# Fitting a minibinder to a bacterial DNA alkylation repair protein

Our target is a bacterial DNA alkylation repair protein, or possibly one domain of it: MRWLRQQISDAAVQRWARRNDLWWRRAALVATTVLNTKSHGGQGDTARTLAIATLLVADSEDMIVKALSWGLRCLAPWDPHAVELFLAQHDENLAARVKREVRNKLETGLKNPPMRT

Our starting design is an 82-residue minibinder: MSKEEVKKAISKALFLAVVAHVKSGGKGSSKILEKLDKIYDLIDSDKLKEAYKIFEELRKEVPPSKEMKDLMEKIAKYFKEN

Backbone model:
């Protein structure tokens, strides 16, 4: 059972993602991570995660860029193909940080792999 | 205190509540999330009597962190000034 649906509706989270206030938009992205975290009962939810991520692909606020990277990295182990397609589909609008960190996670399992020696 | 300043305090309180709920593995109460959402819109529409009624209930339910307490005091100040 998904925590978010029991306590906050899908419509509410989508409304938060559309607000002008960055704290609401950041909260919407953080809420998706519960869906994709096993220790919190998450079983992976590509549709809900990417619905919120799509609303915020072009958002350049630092806090949103970081939250978007985190949300996509939480989804990546569950549905790596969908995350790869999302990055390709939104390449022009996504911040470089999101693309770098998510691709690193997909390729190595790490957000920031160690430097070469 | 401006309407935009109190709306910012509410949105920050909402974000902190979501983070706390995520950290607890979803075991905390979500009632404060609905109340913050309602208060935000009510203040934006200048329905201050309705917003204040919900805010008084909200104050009893928030976690006792310094940051959350400071935000609640900021919101309370707005109601006193308006």
């Amino acid at each position: 059972m998904r925590w978010l649906r029991q306590q906050i509706s899908d419509a509410a989270v989508q409304r938060w993602a559309r607000r002008n206030d960055l704290w609401w938009r950041r909260a919407a992205l953080v809420a998706t991570t519960v869906l994709n975290t096993k220790s919190h009962g998450g079983q992976g939810d590509t549709a809900r995660t990417l619905a919120i991520a799509t609303l915020l692909v072009a958002d350049s606020e630092d806090m949103i860029v970081k939250a978007l990277s985190w949300g996509l990295r939480c989804l990546a182990p569950w549905d790596p193909h969908a995350v790869e397609l999302f990055l390709a589909q939104h390449d022009e609008n996504l911040a470089a940080r999101v693309k770098r960190e998510v691709r690193n996670k997909l390729e190595t399992g790490l957000k920031n792999p160690p430097m070469r020696t | 205190m401006s309407k935009e300043e109190v709306k910012k305090a509410i949105s920050k309180a909402l974000f902190l509540a979501v983070v706390a709920h995520v950290k607890s593995g979803g075991k905390g109460s979500s009632k404060i999330l609905e109340k913050l959402d309602k208060i935000y819109d009510l203040i934006d529409s200048d329905k201050l009597k309705e917003a204040y009624k919900i805010f008084e209930e909200l104050r009893k339910e928030v976690p006792p962190s310094k940051e959350m307490k400071d935000l609640m005091e900021k919101i309370a100040k707005y109601f006193k000034e308006n």

Let's walk across the site, which is mostly helical. At its center are the target's tryptophans W16, W23 and W24, bordered by the charged R15, R19, D21 and R26. A largely nonpolar stretch takes in its L4, I8, A27, V30 and V34. The binder lays two helices across this surface. Helix 1 reaches from target D21 to H40, while helix 2 runs past target I8 toward R15 and R19.

Every structure and binding outcome here is computed, and none is measured. Mutations are always in the binder, and each mutant is built on the running best and compared with it.

## The two helices and their connecting loop

We begin with G26F/L33E/D37W. Binder G26, in the loop, has no stable partner. On helix 2, L33 rests against target I8, while D37 forms salt bridges with target R15 and R19, hydrogen-bonds to W16 and touches W24. This variant's predicted grip on the target is far looser than before, and no reliable bound structure emerges. Removing an acid from the arginines and adding one beside an isoleucine could both hurt. We keep the starting design.

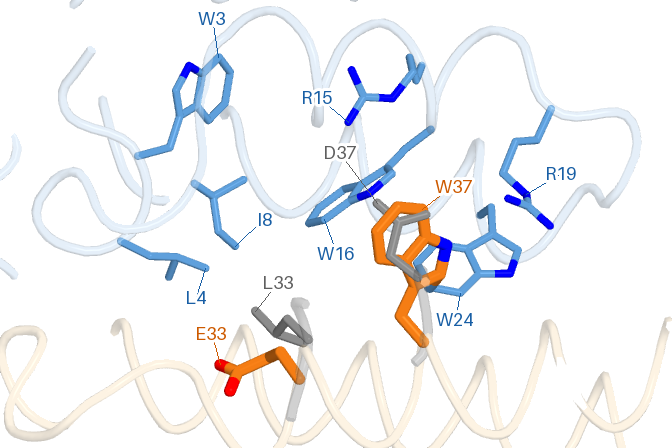
D37W and L33E near target I8, R15, W16 and R19, with old side chains in gray, new ones in orange and target residues in blue. Here and below, any dashes link polar atoms that lie close in one sampled model; some don't hold up in repeat predictions, and the text doesn't count them.

S11I/F15Q takes us to helix 1. Binder S11 hydrogen-bonds to target D21 and touches W24, and F15 lies against target W23, R26 and A27. The double substitution sharply reduces predicted affinity, so we leave it behind. The binder's placement becomes uncertain. Isoleucine cannot make serine's hydrogen bond, and glutamine has no ring to offer the tryptophan, so either may be responsible.

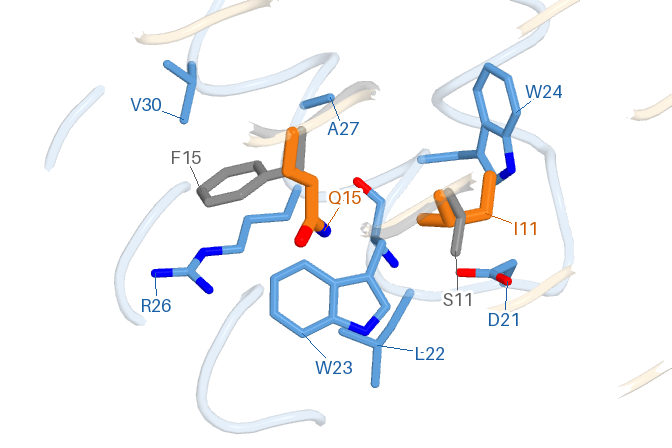
F15Q and S11I, laid onto the earlier design's pose, near target D21, W23, W24 and R26.

Now consider L14Y/K27E/D37F. Binder L14, on helix 1, sits against target W16 and W24, loop residue K27 has no lasting contact, and D37 pairs with target R15 and R19. Note that this set is expected to weaken the complex greatly, and we drop it. There is no dependable pose to inspect, but the lost charge and crowding from the added rings are plausible causes.

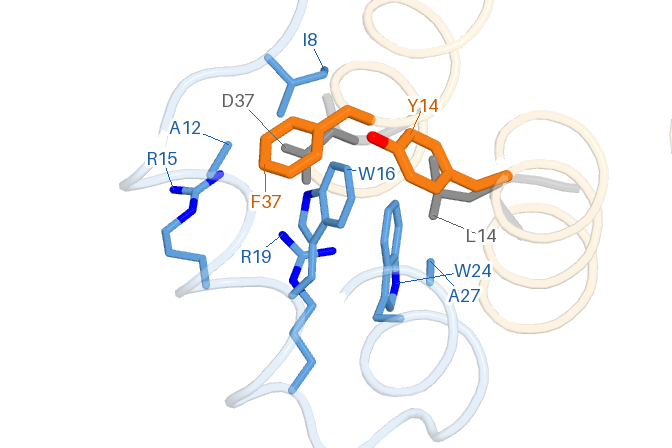
D37F and L14Y beside target R15, W16, R19 and W24.

G28S changes a loop glycine that has no settled contact with the target. Were the binder to take it on, the predicted result would be essentially no change in binding. The serine finds no partner either, which may be why. Elsewhere, the salt bridge from binder K8 to target D21 disappears at no evident cost. The running best keeps its glycine.

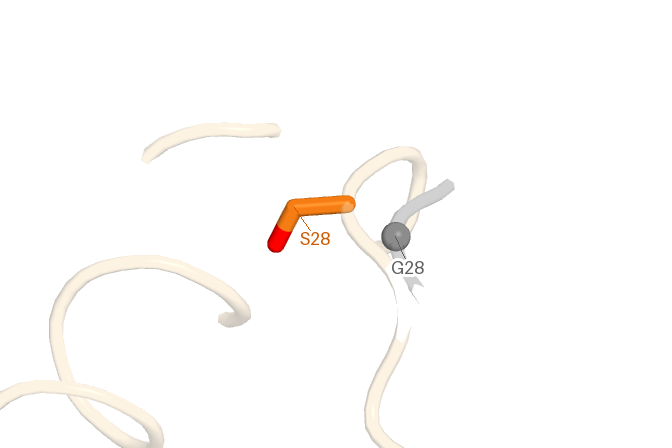
G28S in the binder's loop, with no target residue near enough to draw.

## Helix 1 along the target's W23

K8R alters the helix 1 lysine that pairs with target D21. Incorporating it is predicted to leave affinity about the same. Arginine keeps the salt bridge and also leans on target W23, so the two positive side chains seem roughly interchangeable here. We stay with the starting design.

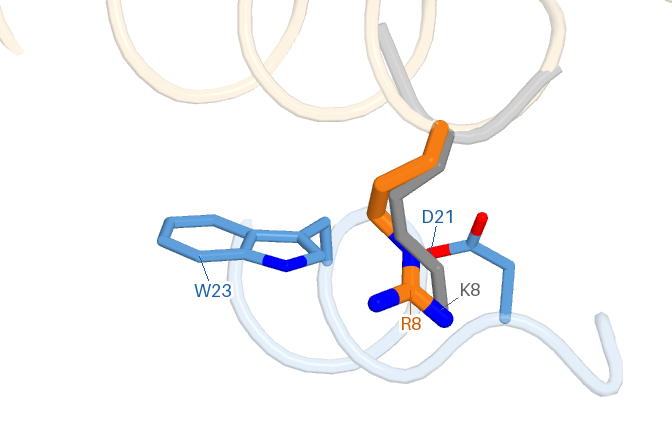
K8R next to target D21 and W23.

F15H changes the helix 1 ring that lies against target W23, R26 and A27. The short version of the prediction: likely better binding. Histidine keeps those neighbors and adds a hydrogen bond to target R26, while binder V22 picks up target V30. A polar ring probably suits this spot because it supplies both a flat face and a hydrogen-bonding nitrogen. The F15H mutant becomes the running best.

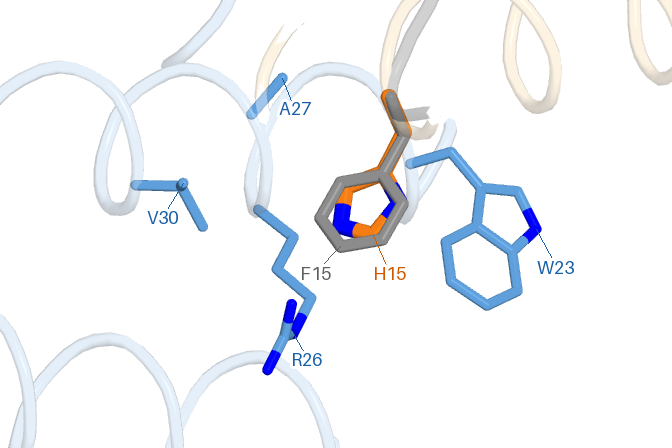
F15H among target W23, R26, A27 and V30.

I10F/K12D/V22I lies entirely on helix 1. Binder I10 grazes target W24, and K12 rests on target W23. V22 meets target V30 and V34 and makes a backbone hydrogen bond to H40. The variant's modelled grip is far looser, so none of this carries forward. With no trustworthy pose, we can only suggest that aspartate is too short to cover the tryptophan, or that isoleucine overfills the valine's space.

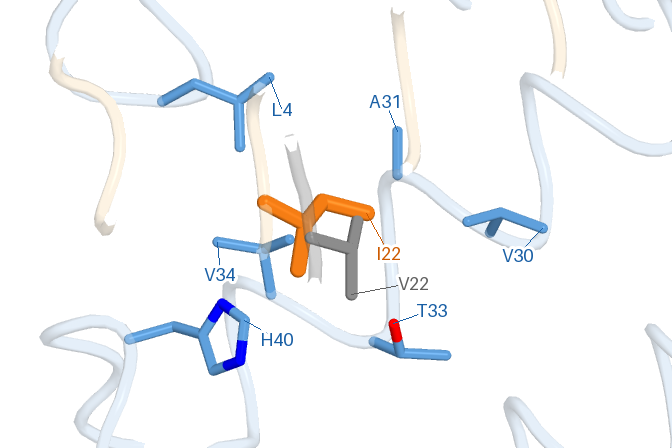
V22I facing target V30, V34 and H40.

## Helix 2 and the target's arginines

In K12R/D37S, binder K12 starts against target W23, and D37 engages target R15, R19, W16 and W24. The paired substitution greatly reduces computed affinity and is set aside. R12 still lies on the same tryptophan, but S37 retains only target W24, and binder V22 loses target V30. The missing salt bridges are the likeliest cause, though the two mutations are not tested separately.

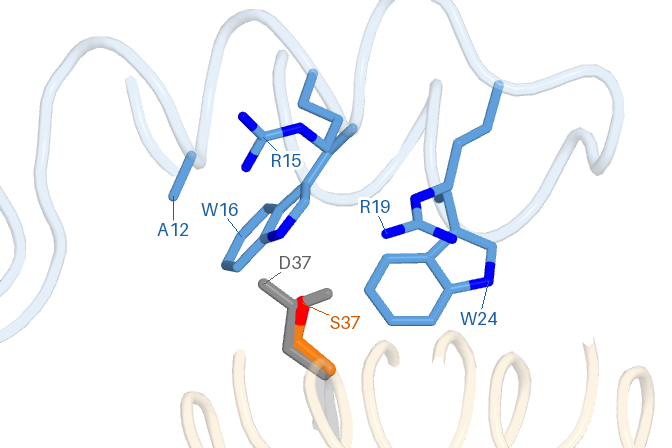
D37S near target R15, W16, R19 and W24.

Next is L14F/K27R/L36D. Binder L14 contacts target W16 and W24, while K27 only brushes target R5, and L36, on helix 2, skims target W24. This combination is expected to weaken the complex, and we pass it over. D36 gains a salt bridge to target R19 and a hydrogen bond to W16, and binder V22 and K23 find new partners. But F14 loses target W16, R27 brings positive charge near target R5, and binder V18 comes away from target W16, A27 and V30. The gains apparently fail to make up for repulsion and lost central packing.

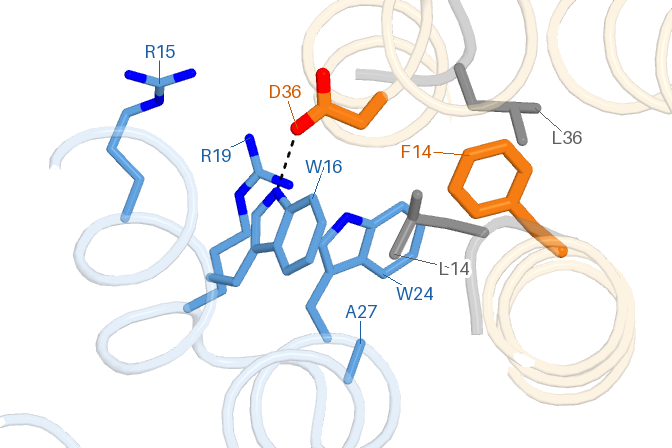
L36D and L14F around target W16, R19, W24 and A27.

D41Q changes only the helix 2 aspartate that pairs with target R19. Were the binder to adopt it, the predicted result would be a large loss of binding. Glutamine makes just glancing contact with target R15 and R19. This is good evidence that the salt bridge matters, since a neutral amide offers arginine no opposite charge. D41 stays.

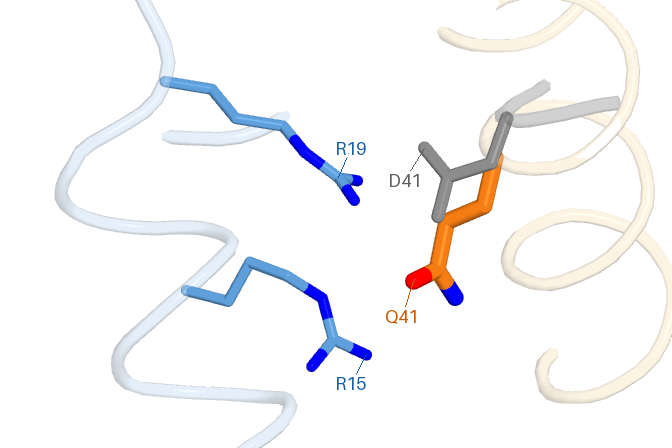
D41Q beside target R15 and R19.

## The ends of helix 1

Take V22I/K23H/S30K. Binder V22 contacts target V30, V34 and H40, its helix neighbor K23 has no regular partner, and loop residue S30 hydrogen-bonds to target Q7. Incorporating these is predicted to reduce affinity severely, and the running best stands. No convincing pose is available to explain it. V22I has now appeared in two poor mutants, which casts suspicion on it without isolating it.

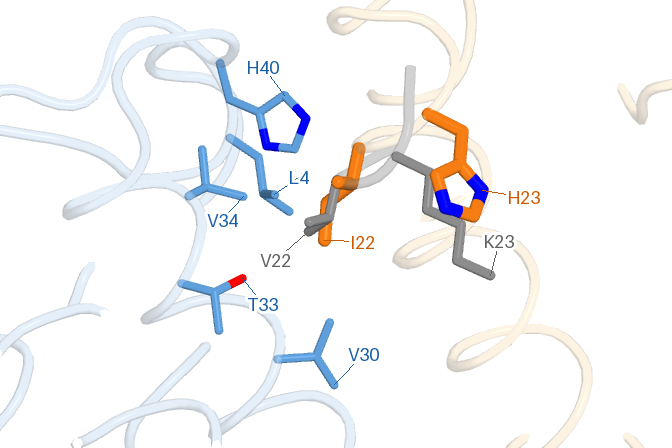
V22I and K23H near target V30, T33, V34 and H40.

At the other end, K8E reverses the charge of the lysine paired with target D21. In short, the prediction is likely worse binding, so we do not keep it. Glutamate scarcely reaches target D21 or W23, although binder S11 now touches that tryptophan. Since the G28S mutant loses the same salt bridge without penalty, repulsion between the acids is the more persuasive explanation.

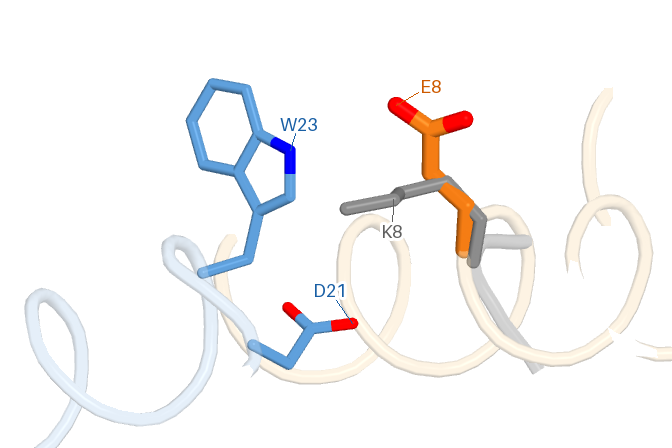
K8E alongside target D21 and W23.

## Around the target's L4, I8 and central tryptophans

K8R/L33F/L36F spans both helices. Binder K8 pairs with target D21, L33 touches target I8, and L36 hardly reaches target W24. This variant's predicted grip is tighter than before. F33 spreads across target L4, Q7, I8 and W16, while F36 remains peripheral. R8 rests on target W23 without the salt bridge, and binder V22 loses target V30. The broader packing at position 33 looks like the main benefit, but no mutant isolates it. All three join F15H in the running best.

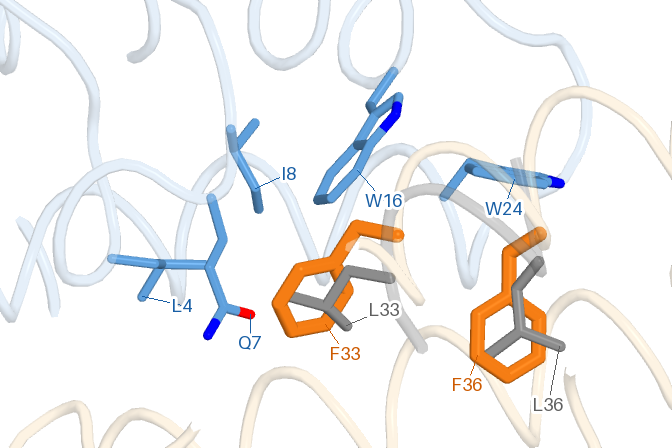
L33F and L36F with target L4, Q7, I8, W16 and W24.

Now we try G28T/F33K/Y40L. In the running best, binder G28 makes a backbone hydrogen bond to target Q7, and F33 covers the patch around target I8. Y40, on helix 2, lies against target R19 and W24. The triple substitution drastically reduces modelled affinity and is discarded. The bound arrangement is unresolved, but a charge on a mostly nonpolar patch and the removal of both rings could well be costly.

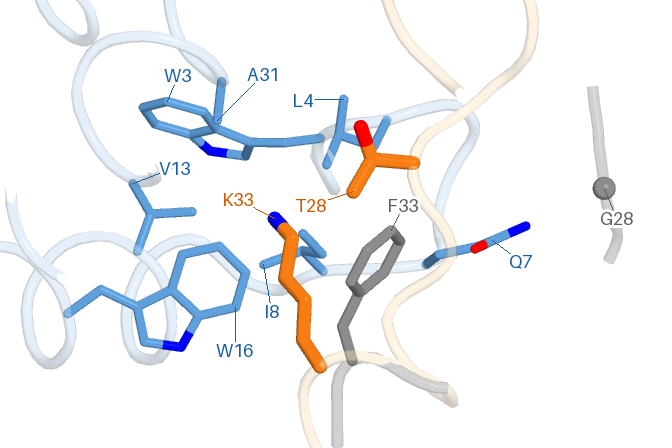
F33K and G28T, laid onto the earlier design's pose, near target L4, Q7, I8 and W16.

S11H/H15W/H21F enlarges side chains along helix 1. Binder S11 hydrogen-bonds to target D21, H15 to target R26, and H21 to the backbone of target L4. Note that this set is expected to weaken the complex greatly, so the running best is unchanged. We get no credible pose. The larger side chains may fit poorly while giving up well-placed hydrogen bonds.

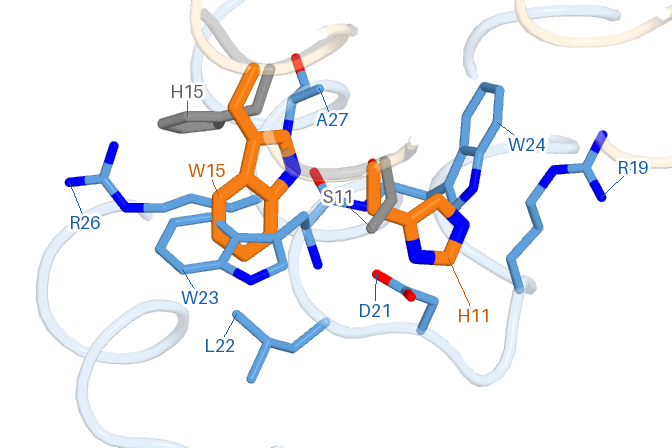
H15W and S11H, laid onto the earlier design's pose, near target D21, W23, W24 and R26.

In L14N/D37E, binder L14 starts against target W16 and W24, and D37 bridges to target R15 and R19 while also contacting both tryptophans. Were the binder to take on this pair, the computed result would be an improvement in binding. N14 keeps both tryptophans. E37 loses the hydrogen bond to target W16 but preserves the salt bridges and lies along R19 and W24. Binder Y40 also gains packing and a hydrogen bond with target D21. Perhaps the longer acid and the compact amide let the helices settle differently, though we cannot divide the credit. Both are carried forward.

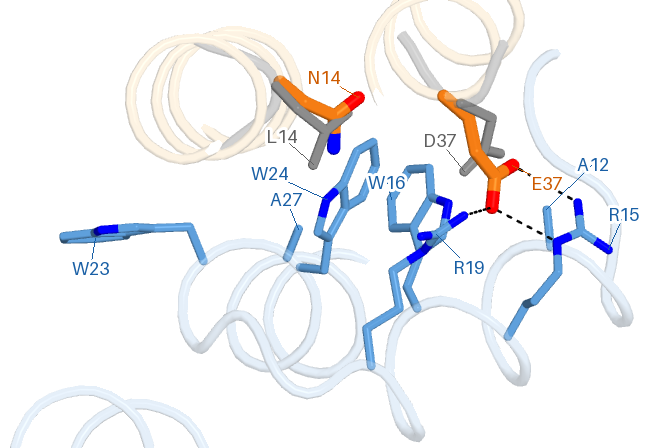
D37E and L14N among target R15, W16, R19 and W24.

## What this surface wants

The best design overall carries K8R/L14N/F15H/L33F/L36F/D37E and is predicted to bind far better than the start, with a confidently modelled interface: MSKEEVKRAISKANHLAVVAHVKSGGKGSSKIFEKFEKIYDLIDSDKLKEAYKIFEELRKEVPPSKEMKDLMEKIAKYFKEN

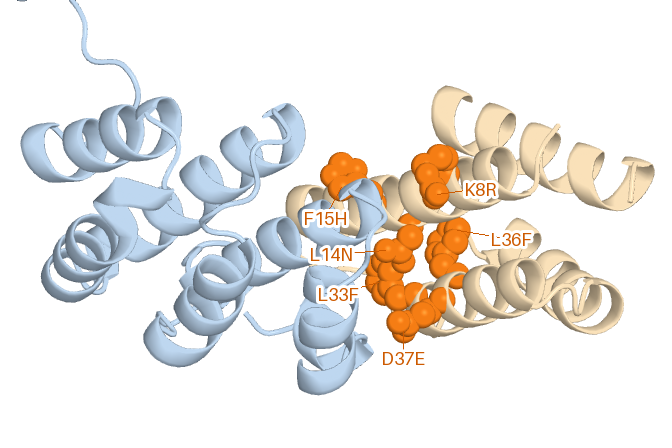
The final complex, with the target in pale blue, the binder in pale orange and side chains that differ from the start as orange spheres.

The predictions favor acids at binder positions 37 and 41, facing the target's R15 and R19. Aspartate or glutamate serves at 37, while every mutant that removes either charge fares far worse. At binder position 8, opposite target D21, they accept lysine or arginine and disfavor glutamate. In the final model, R8 makes that salt bridge.

Along helix 1, they favor histidine at position 15, combining a ring against target W23 with a hydrogen bond to R26. They also lean toward modest side chains at binder 11 and 14, with serine at the first and asparagine or leucine at the second. The best model retains binder V18 and V22 on the nonpolar stretch, K12 on target W23, and H21 bonded to the target backbone. On helix 2, it places phenylalanine 33 over target L4, I8 and W16, and tyrosine 40 against target R19, D21 and W24. Apart from position 15, these preferences rest on combined mutations or modelled contacts alone, so hold them more loosely.

As for what to avoid, the predictions argue against neutralizing the acids, putting a charge at binder position 33, or bringing bulky rings to 11 and 14. They favor new polar contacts that leave the central packing intact.